The target was a peptidyl-prolyl cis-trans isomerase from Pseudomonadota.

Target sequence: MRRRSLLLLLALLAPLAASAQDRVQQFTIIDDRVGDGFVALEGMHAAVTYTGWVYDADAPDHKGRQFDASMDPDNPFVFRIGTRRVIRGWNMGLPGMRIGGKRTLLLPPEDAYGAEGAPPMIPPYASLIFEIELHGLEQR

Starting minibinder sequence: MDEEDKEFVEELKEKLEEFFPEEVAEELAKELAGAPGGNKMYIRIVIKASKELSEEEKEELEKVVSKV

Computed backbone of the complex, before any changes:
Amino acid sequence: MRRRSLLLLLALLAPLAASAQDRVQQFTIIDDRVGDGFVALEGMHAAVTYTGWVYDADAPDHKGRQFDASMDPDNPFVFRIGTRRVIRGWNMGLPGMRIGGKRTLLLPPEDAYGAEGAPPMIPPYASLIFEIELHGLEQR
Amino acid sequence: MDEEDKEFVEELKEKLEEFFPEEVAEELAKELAGAPGGNKMYIRIVIKASKELSEEEKEELEKVVSKV
């Protein structure tokens, strides 16, 4: 009886530890580098480079499948901050960046593609990781 | 369709006209903008997942969408 109870306790600890990281729990900004330039504000057009991965708790740095990358600074991805042209997590994560800066964004599904995902690259309820560099800002 | 969406469709159409006839560009812009929320990031995923586009065509369209 005592040995069975001890084994049950060890089994519970092992699965619990593994499951603690199976999704992003809350929207998170990590400033990998703080830029020297102008600050990004809602309503501005931002020019960025980025890479996006599906979050995977078992992958190195939790970076699972890479679903997109736009890495040529001479052909940046441009969007107006605060519009539906990008996902909610970007509209929450870009304000406050400075030109020359780099951020990592950890997005729960509700700040990304939610219950539907974006098949075939992004499954339902996927958490996402983005690395984003800000190269330019315009007031249009 | 709100004003933001109309502006997005028009900008996308203008860029697509560099590669396609006006009627084709207009229909393509409306179809892409009708994707979930008119989201440029979602449109890029749809382009990457296409089995009908060449890799060169995917690259060109991704650049178009990224600049709108």

None of these binders was made or tested, and all structures and effects on binding are predictions.

Design 1 made two mutations in the starting binder, D to E at position 5 in helix 1 and R to A at position 44 in helix 3. Predicted affinity fell sharply. R44 had formed a salt bridge with target D68, hydrogen-bonded to Y50 and the A69 backbone, and rested against F77, whereas alanine only grazed D68. E5 lost the salt bridges that D5 had made with target R84 and R85. Either loss could have been costly, and the starting binder remained the incumbent.

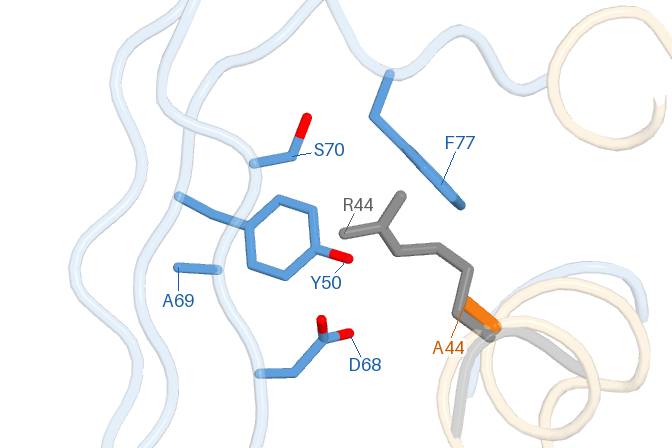
R to A at position 44 near target Y50, D68, A69 and F77, with the old side chain gray, the new one orange and target residues blue. The close-ups each come from a single predicted structure, whose polar contacts are dashed; the text counts only contacts that most of the models share.

Design 2 changed K to E at position 40, in helix 3, and was strongly disfavored by the calculation. K40 had lain against target F77 and R85, hydrogen-bonded to the V78 backbone and shared a backbone-to-backbone hydrogen bond with R85. With glutamate, the binder could not be placed reliably. A carboxylate cannot donate a hydrogen bond to a backbone carbonyl as lysine can, which may have contributed.

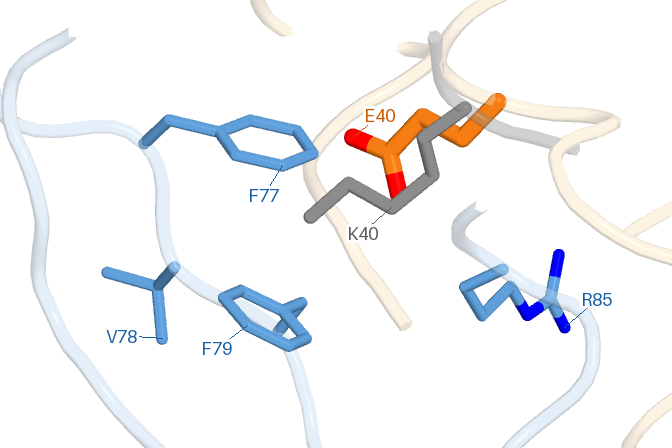
K to E at position 40, with target F77, V78, F79 and R85.

Design 3 substituted P to K at position 36, in a binder loop. Predicted affinity rose. The proline had made no lasting contact with the target, but the lysine reached Y113 and formed a salt bridge with E116. Its length and positive charge apparently suited this acidic edge of the site. This design became the incumbent, carrying K36 forward.

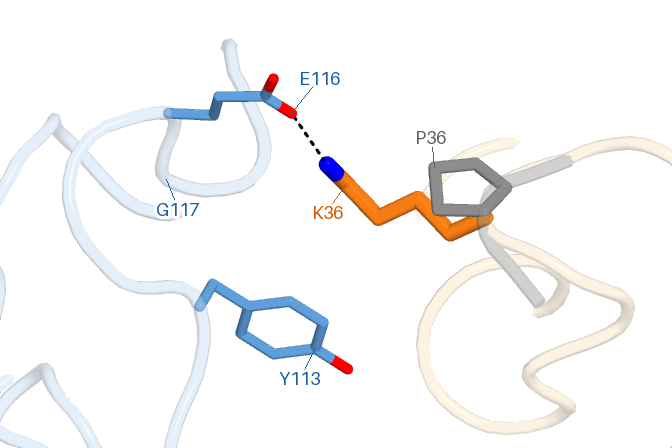
P to K at position 36, with target Y113, E116 and G117 and the old binder laid onto the new pose.

In design 4, the mutation was E to Q at loop position 52, and it was predicted to be harmless. Neither side chain engaged the target consistently, so removing the charge had little to disturb. Binder E4 picked up a salt bridge with target R84 without evident benefit, and the incumbent stayed.

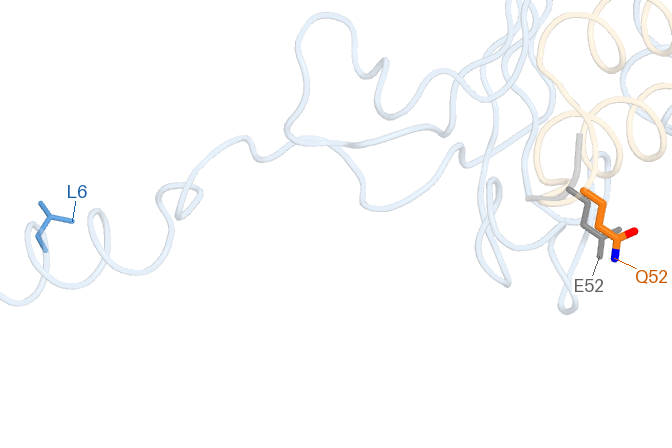
E to Q at position 52, with target L6.

Design 5 tried Y to T at position 42, in helix 3, which was computed to be unfavorable. Y42 had leaned on target A118 and hydrogen-bonded through its backbone to Y113. Threonine still bonded to Y113 but left A118 uncovered. Binder K36 also lost Y113 and E116, and G37 lost a backbone bond to target R85, suggesting that the large ring helped position the neighboring loop. Y42 was kept.

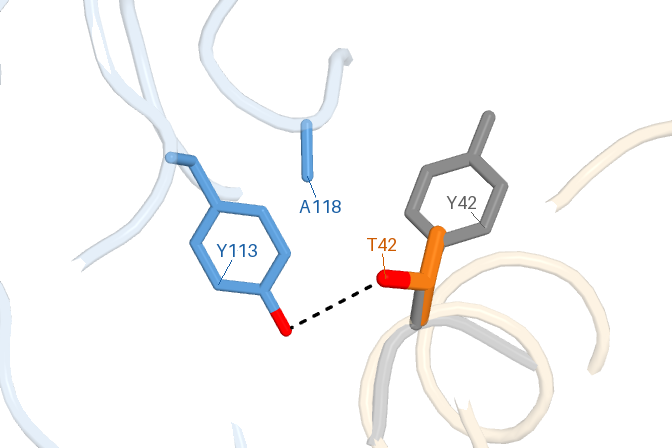
Y to T at position 42, with target Y113 and A118.

Design 6 introduced K to F at position 40. The calculation disfavored it heavily. As with glutamate, no dependable pose emerged to replace the lysine's contacts with target F77, V78 and R85. Phenylalanine offers nonpolar surface but no side-chain hydrogen bond donor, so the position seemed to need more than something to cover F77.

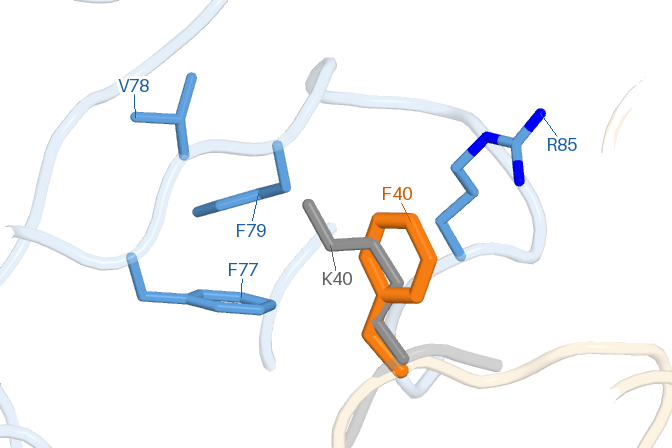
K to F at position 40, with target F77, V78, F79 and R85.

Design 7 changed N to D at position 39, in the loop before helix 3, and predicted affinity increased. Asparagine had simply touched target V86, whereas aspartate sat against Y113 and hydrogen-bonded to it. The two are nearly the same size, but a carboxylate is a stronger acceptor for a tyrosine hydroxyl, which plausibly explains the gain. The new incumbent held both K36 and D39.

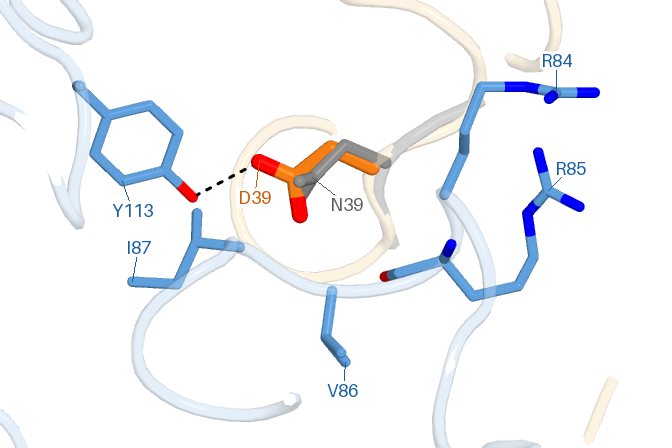
N to D at position 39, with target R85, V86, I87 and Y113.

Design 8, M to Q at position 41 in helix 3, left predicted affinity essentially unchanged. Methionine had filled a hydrophobic pocket formed by target F77, V86, I87, W90 and F130. Glutamine retained V86 and W90 and added a hydrogen bond to the I87 backbone, which may have offset the lost nonpolar contact. The incumbent kept M41.

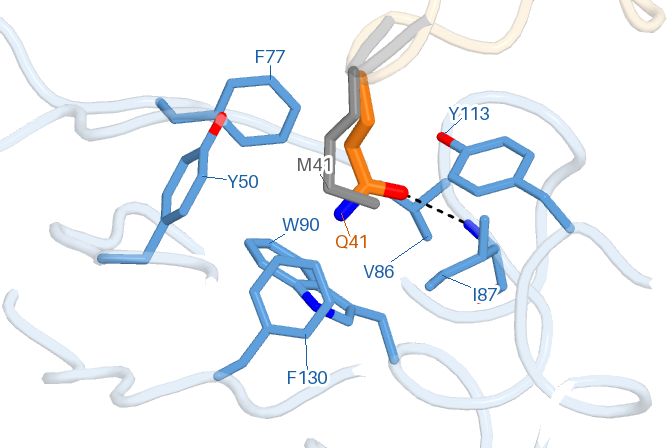
M to Q at position 41, with target F77, V86, I87, W90 and F130.

Design 9 reversed a charge in helix 4 with E to R at position 62. The mutation was computed to be neutral. E62 had sat near the like-charged target D68, and arginine turned that pairing into a salt bridge. However, binder K48 lost its own bridge to D68, so one partner seemingly just replaced another. The mutation was not retained.

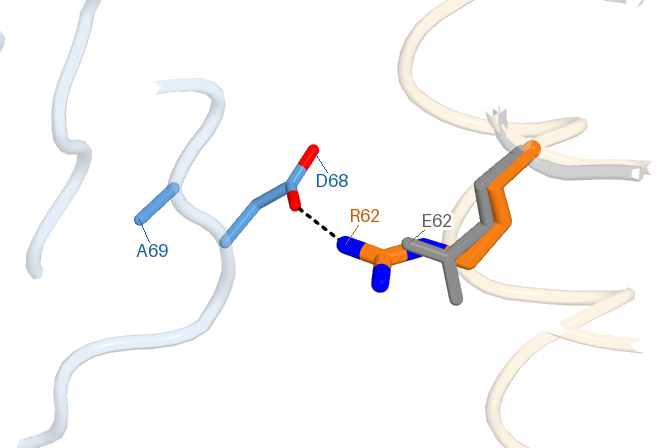
E to R at position 62, with target D68 and A69.

Design 10 combined A to V at position 49, in helix 3, with K to R at position 67, in helix 4. Together they were predicted to be very harmful. Valine added target M121 to the P120 contact that alanine had made, while arginine gave up the lysine's hydrogen bond to N75 and only brushed that residue. Binder K36 also lost target A118. These modest shifts do not readily explain so large a drop, and neither mutation was tested alone.

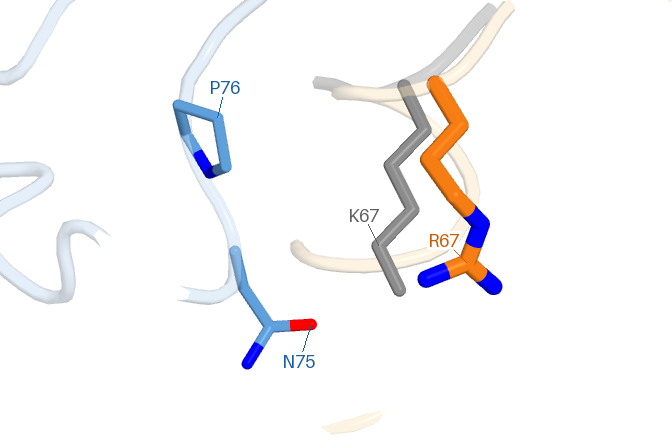
K to R at position 67, with target N75 and P76.

Design 11 paired D to N at position 39 with I to F at position 45, in helix 3. Predicted affinity decreased. I45 had touched target M121 and I122, and phenylalanine extended this to F67, Y113 and A118. Meanwhile, N39 returned to V86, abandoning the hydrogen bond to Y113, and binder K36 lost target Y113, G117 and A118. Undoing the earlier gain at position 39 probably contributed, leaving the ring's own effect uncertain.

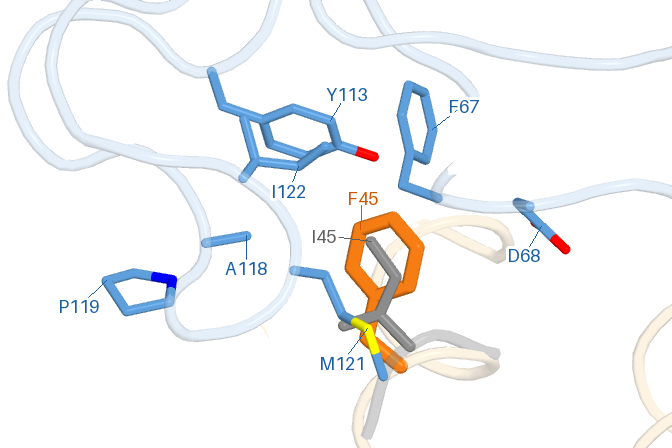
I to F at position 45, with target F67, Y113, A118, M121 and I122.

Design 12 made two charge-preserving mutations, E to D at position 4 in helix 1 and K to R at position 40. Predicted affinity dropped steeply. E4 had hydrogen-bonded to target T83 and formed a salt bridge with R85, but the shorter aspartate scarcely reached R85. R40 kept the contacts with F77 and R85, yet lost the bond to V78 and brought its charge close to that of R85. Side-chain length and shape appeared to matter at one or both positions.

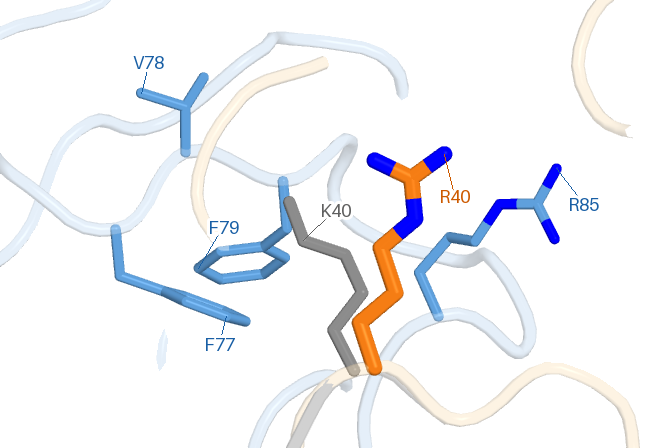
K to R at position 40, with target F77, V78, F79 and R85.

Design 13 carried K to F at position 40 along with K to N at position 48, in helix 3, and was computed to be highly unfavorable. This time F40 had a modelled position, against target F77 and with the backbone bond to R85 intact, but the bond to V78 was missing. N48, shorter and uncharged, lost the lysine's salt bridge with target D68. Since F40 had already been damaging alone, the cost of N48 could not be judged.

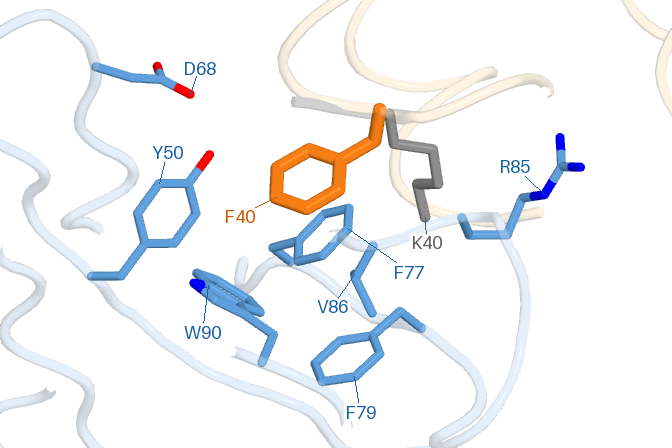
K to F at position 40, with target F77, F79, R85, V86 and W90.

Design 14 altered helix 1 with E to P at position 4 and F to H at position 8. The pair was strongly disfavored by the calculation. E4 had engaged target T83 and R85, and F8 had lain against R85, but neither replacement held on to the target. Binder D2 and D5 lost their salt bridges as well, suggesting that this end of the binder had come away from the target's R84 and R85.

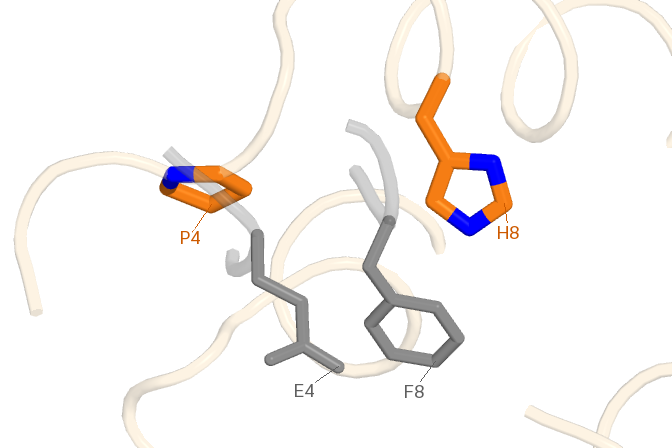
E to P at position 4 and F to H at position 8, with the old binder laid onto the new pose and no target residue close enough to draw.

Design 15 joined D to N at position 5 with D to L at position 39, and predicted affinity fell a long way. N5 made only a hydrogen bond to target R85, where aspartate had formed salt bridges with R84 and R85. L39 touched target R85, V86, I87 and Y113 but could not hydrogen-bond to the tyrosine. The wider nonpolar contact apparently did not make up for removing the two carboxylates.

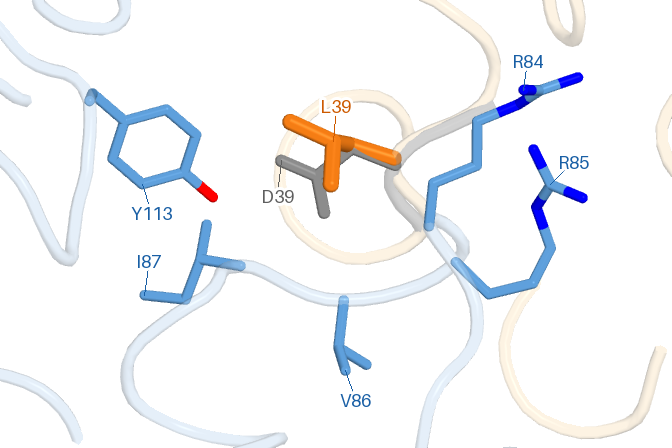
D to L at position 39, with target R85, V86, I87 and Y113.

Design 16 changed adjacent residues in helix 3, R to H at position 44 and I to M at position 45. This was predicted to be harmful. Histidine reduced the arginine's network with target Y50, D68, A69 and F77 to a hydrogen bond with D68. Methionine added F67, D68 and Y113 to the isoleucine's contacts, while binder A49 lost target P120. Losing R44 was a plausible cause, though it was not isolated.

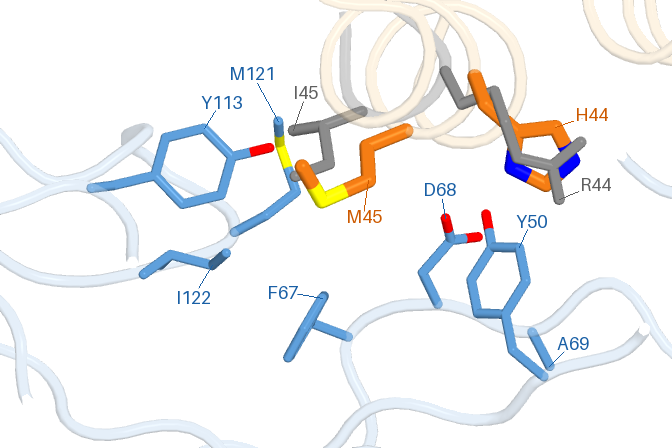
R to H at position 44 and I to M at position 45, with target Y50, F67, D68, Y113, M121 and I122.

Design 17 tested E to Q at position 31, in helix 2. Predicted affinity held level. Both side chains stayed clear of the target, so this charge appeared unimportant to the interface. Design 7 remained the incumbent.

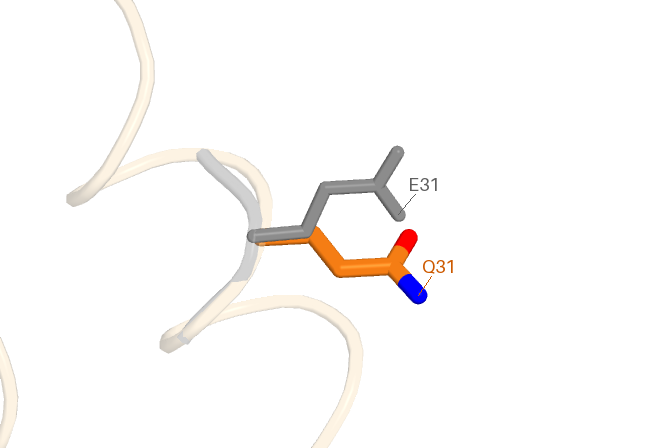
E to Q at position 31, with no target residue close enough to draw.

Design 18 combined A to L at loop position 35 with I to L at position 45, and was favored by the calculation. Position 35 had no persistent target contact before or after. L45 kept target M121 and I122 and also reached F67 and D68. Binder Y42 gained contact and a backbone hydrogen bond with target Y113, although K36 lost Y113, G117 and A118. Leucine may have fitted this hydrophobic patch better, but the two mutations were not separated. Both were kept.

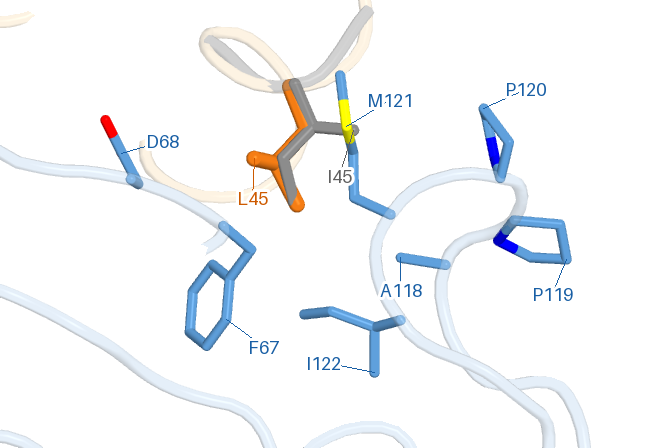
I to L at position 45, with target F67, D68, M121 and I122.

Design 18 was the best overall. It carried L35, K36, D39 and L45, had a confidently modelled interface, and was predicted to bind far better than the starting binder.

Final sequence: MDEEDKEFVEELKEKLEEFFPEEVAEELAKELAGLKGGDKMYIRLVIKASKELSEEEKEELEKVVSKV

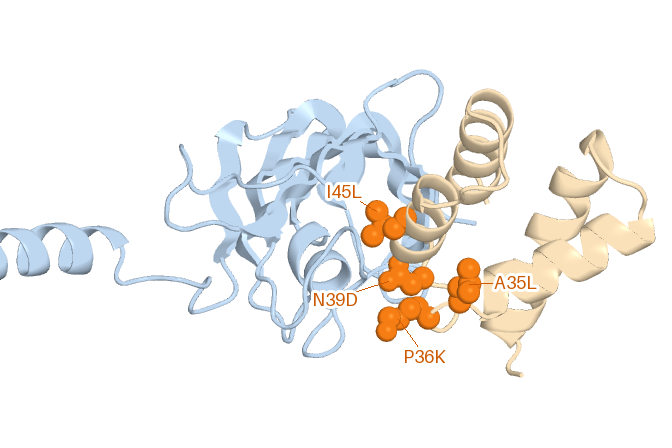
The whole final complex, with the target pale blue, the binder pale orange and the side chains that differ from the start as orange spheres.

For this target, the predictions favored an interface centered on binder helix 3. Lysine at position 40, bonded to the target's V78 backbone, was the clearest requirement, since every design that replaced it fared much worse. The preferred neighbors were methionine or glutamine at 41 in the W90 pocket, tyrosine at 42 against A118, arginine at 44 for Y50 and D68, and leucine at 45 against F67, M121 and I122, although the evidence at 44 and 45 came from paired mutations. In the preceding loop, lysine at 36 suited target E116 and aspartate at 39 suited Y113. Paired mutations also pointed toward keeping binder E4, D5 and F8 against target R84 and R85, and leaving A49 and K67 alone. The calculations argued against trading hydrogen bonds and salt bridges for broader nonpolar contact, and against assuming that side chains of the same charge are interchangeable. They offered no reward for a competing partner for target D68, or for neutralizing binder positions 31 and 52.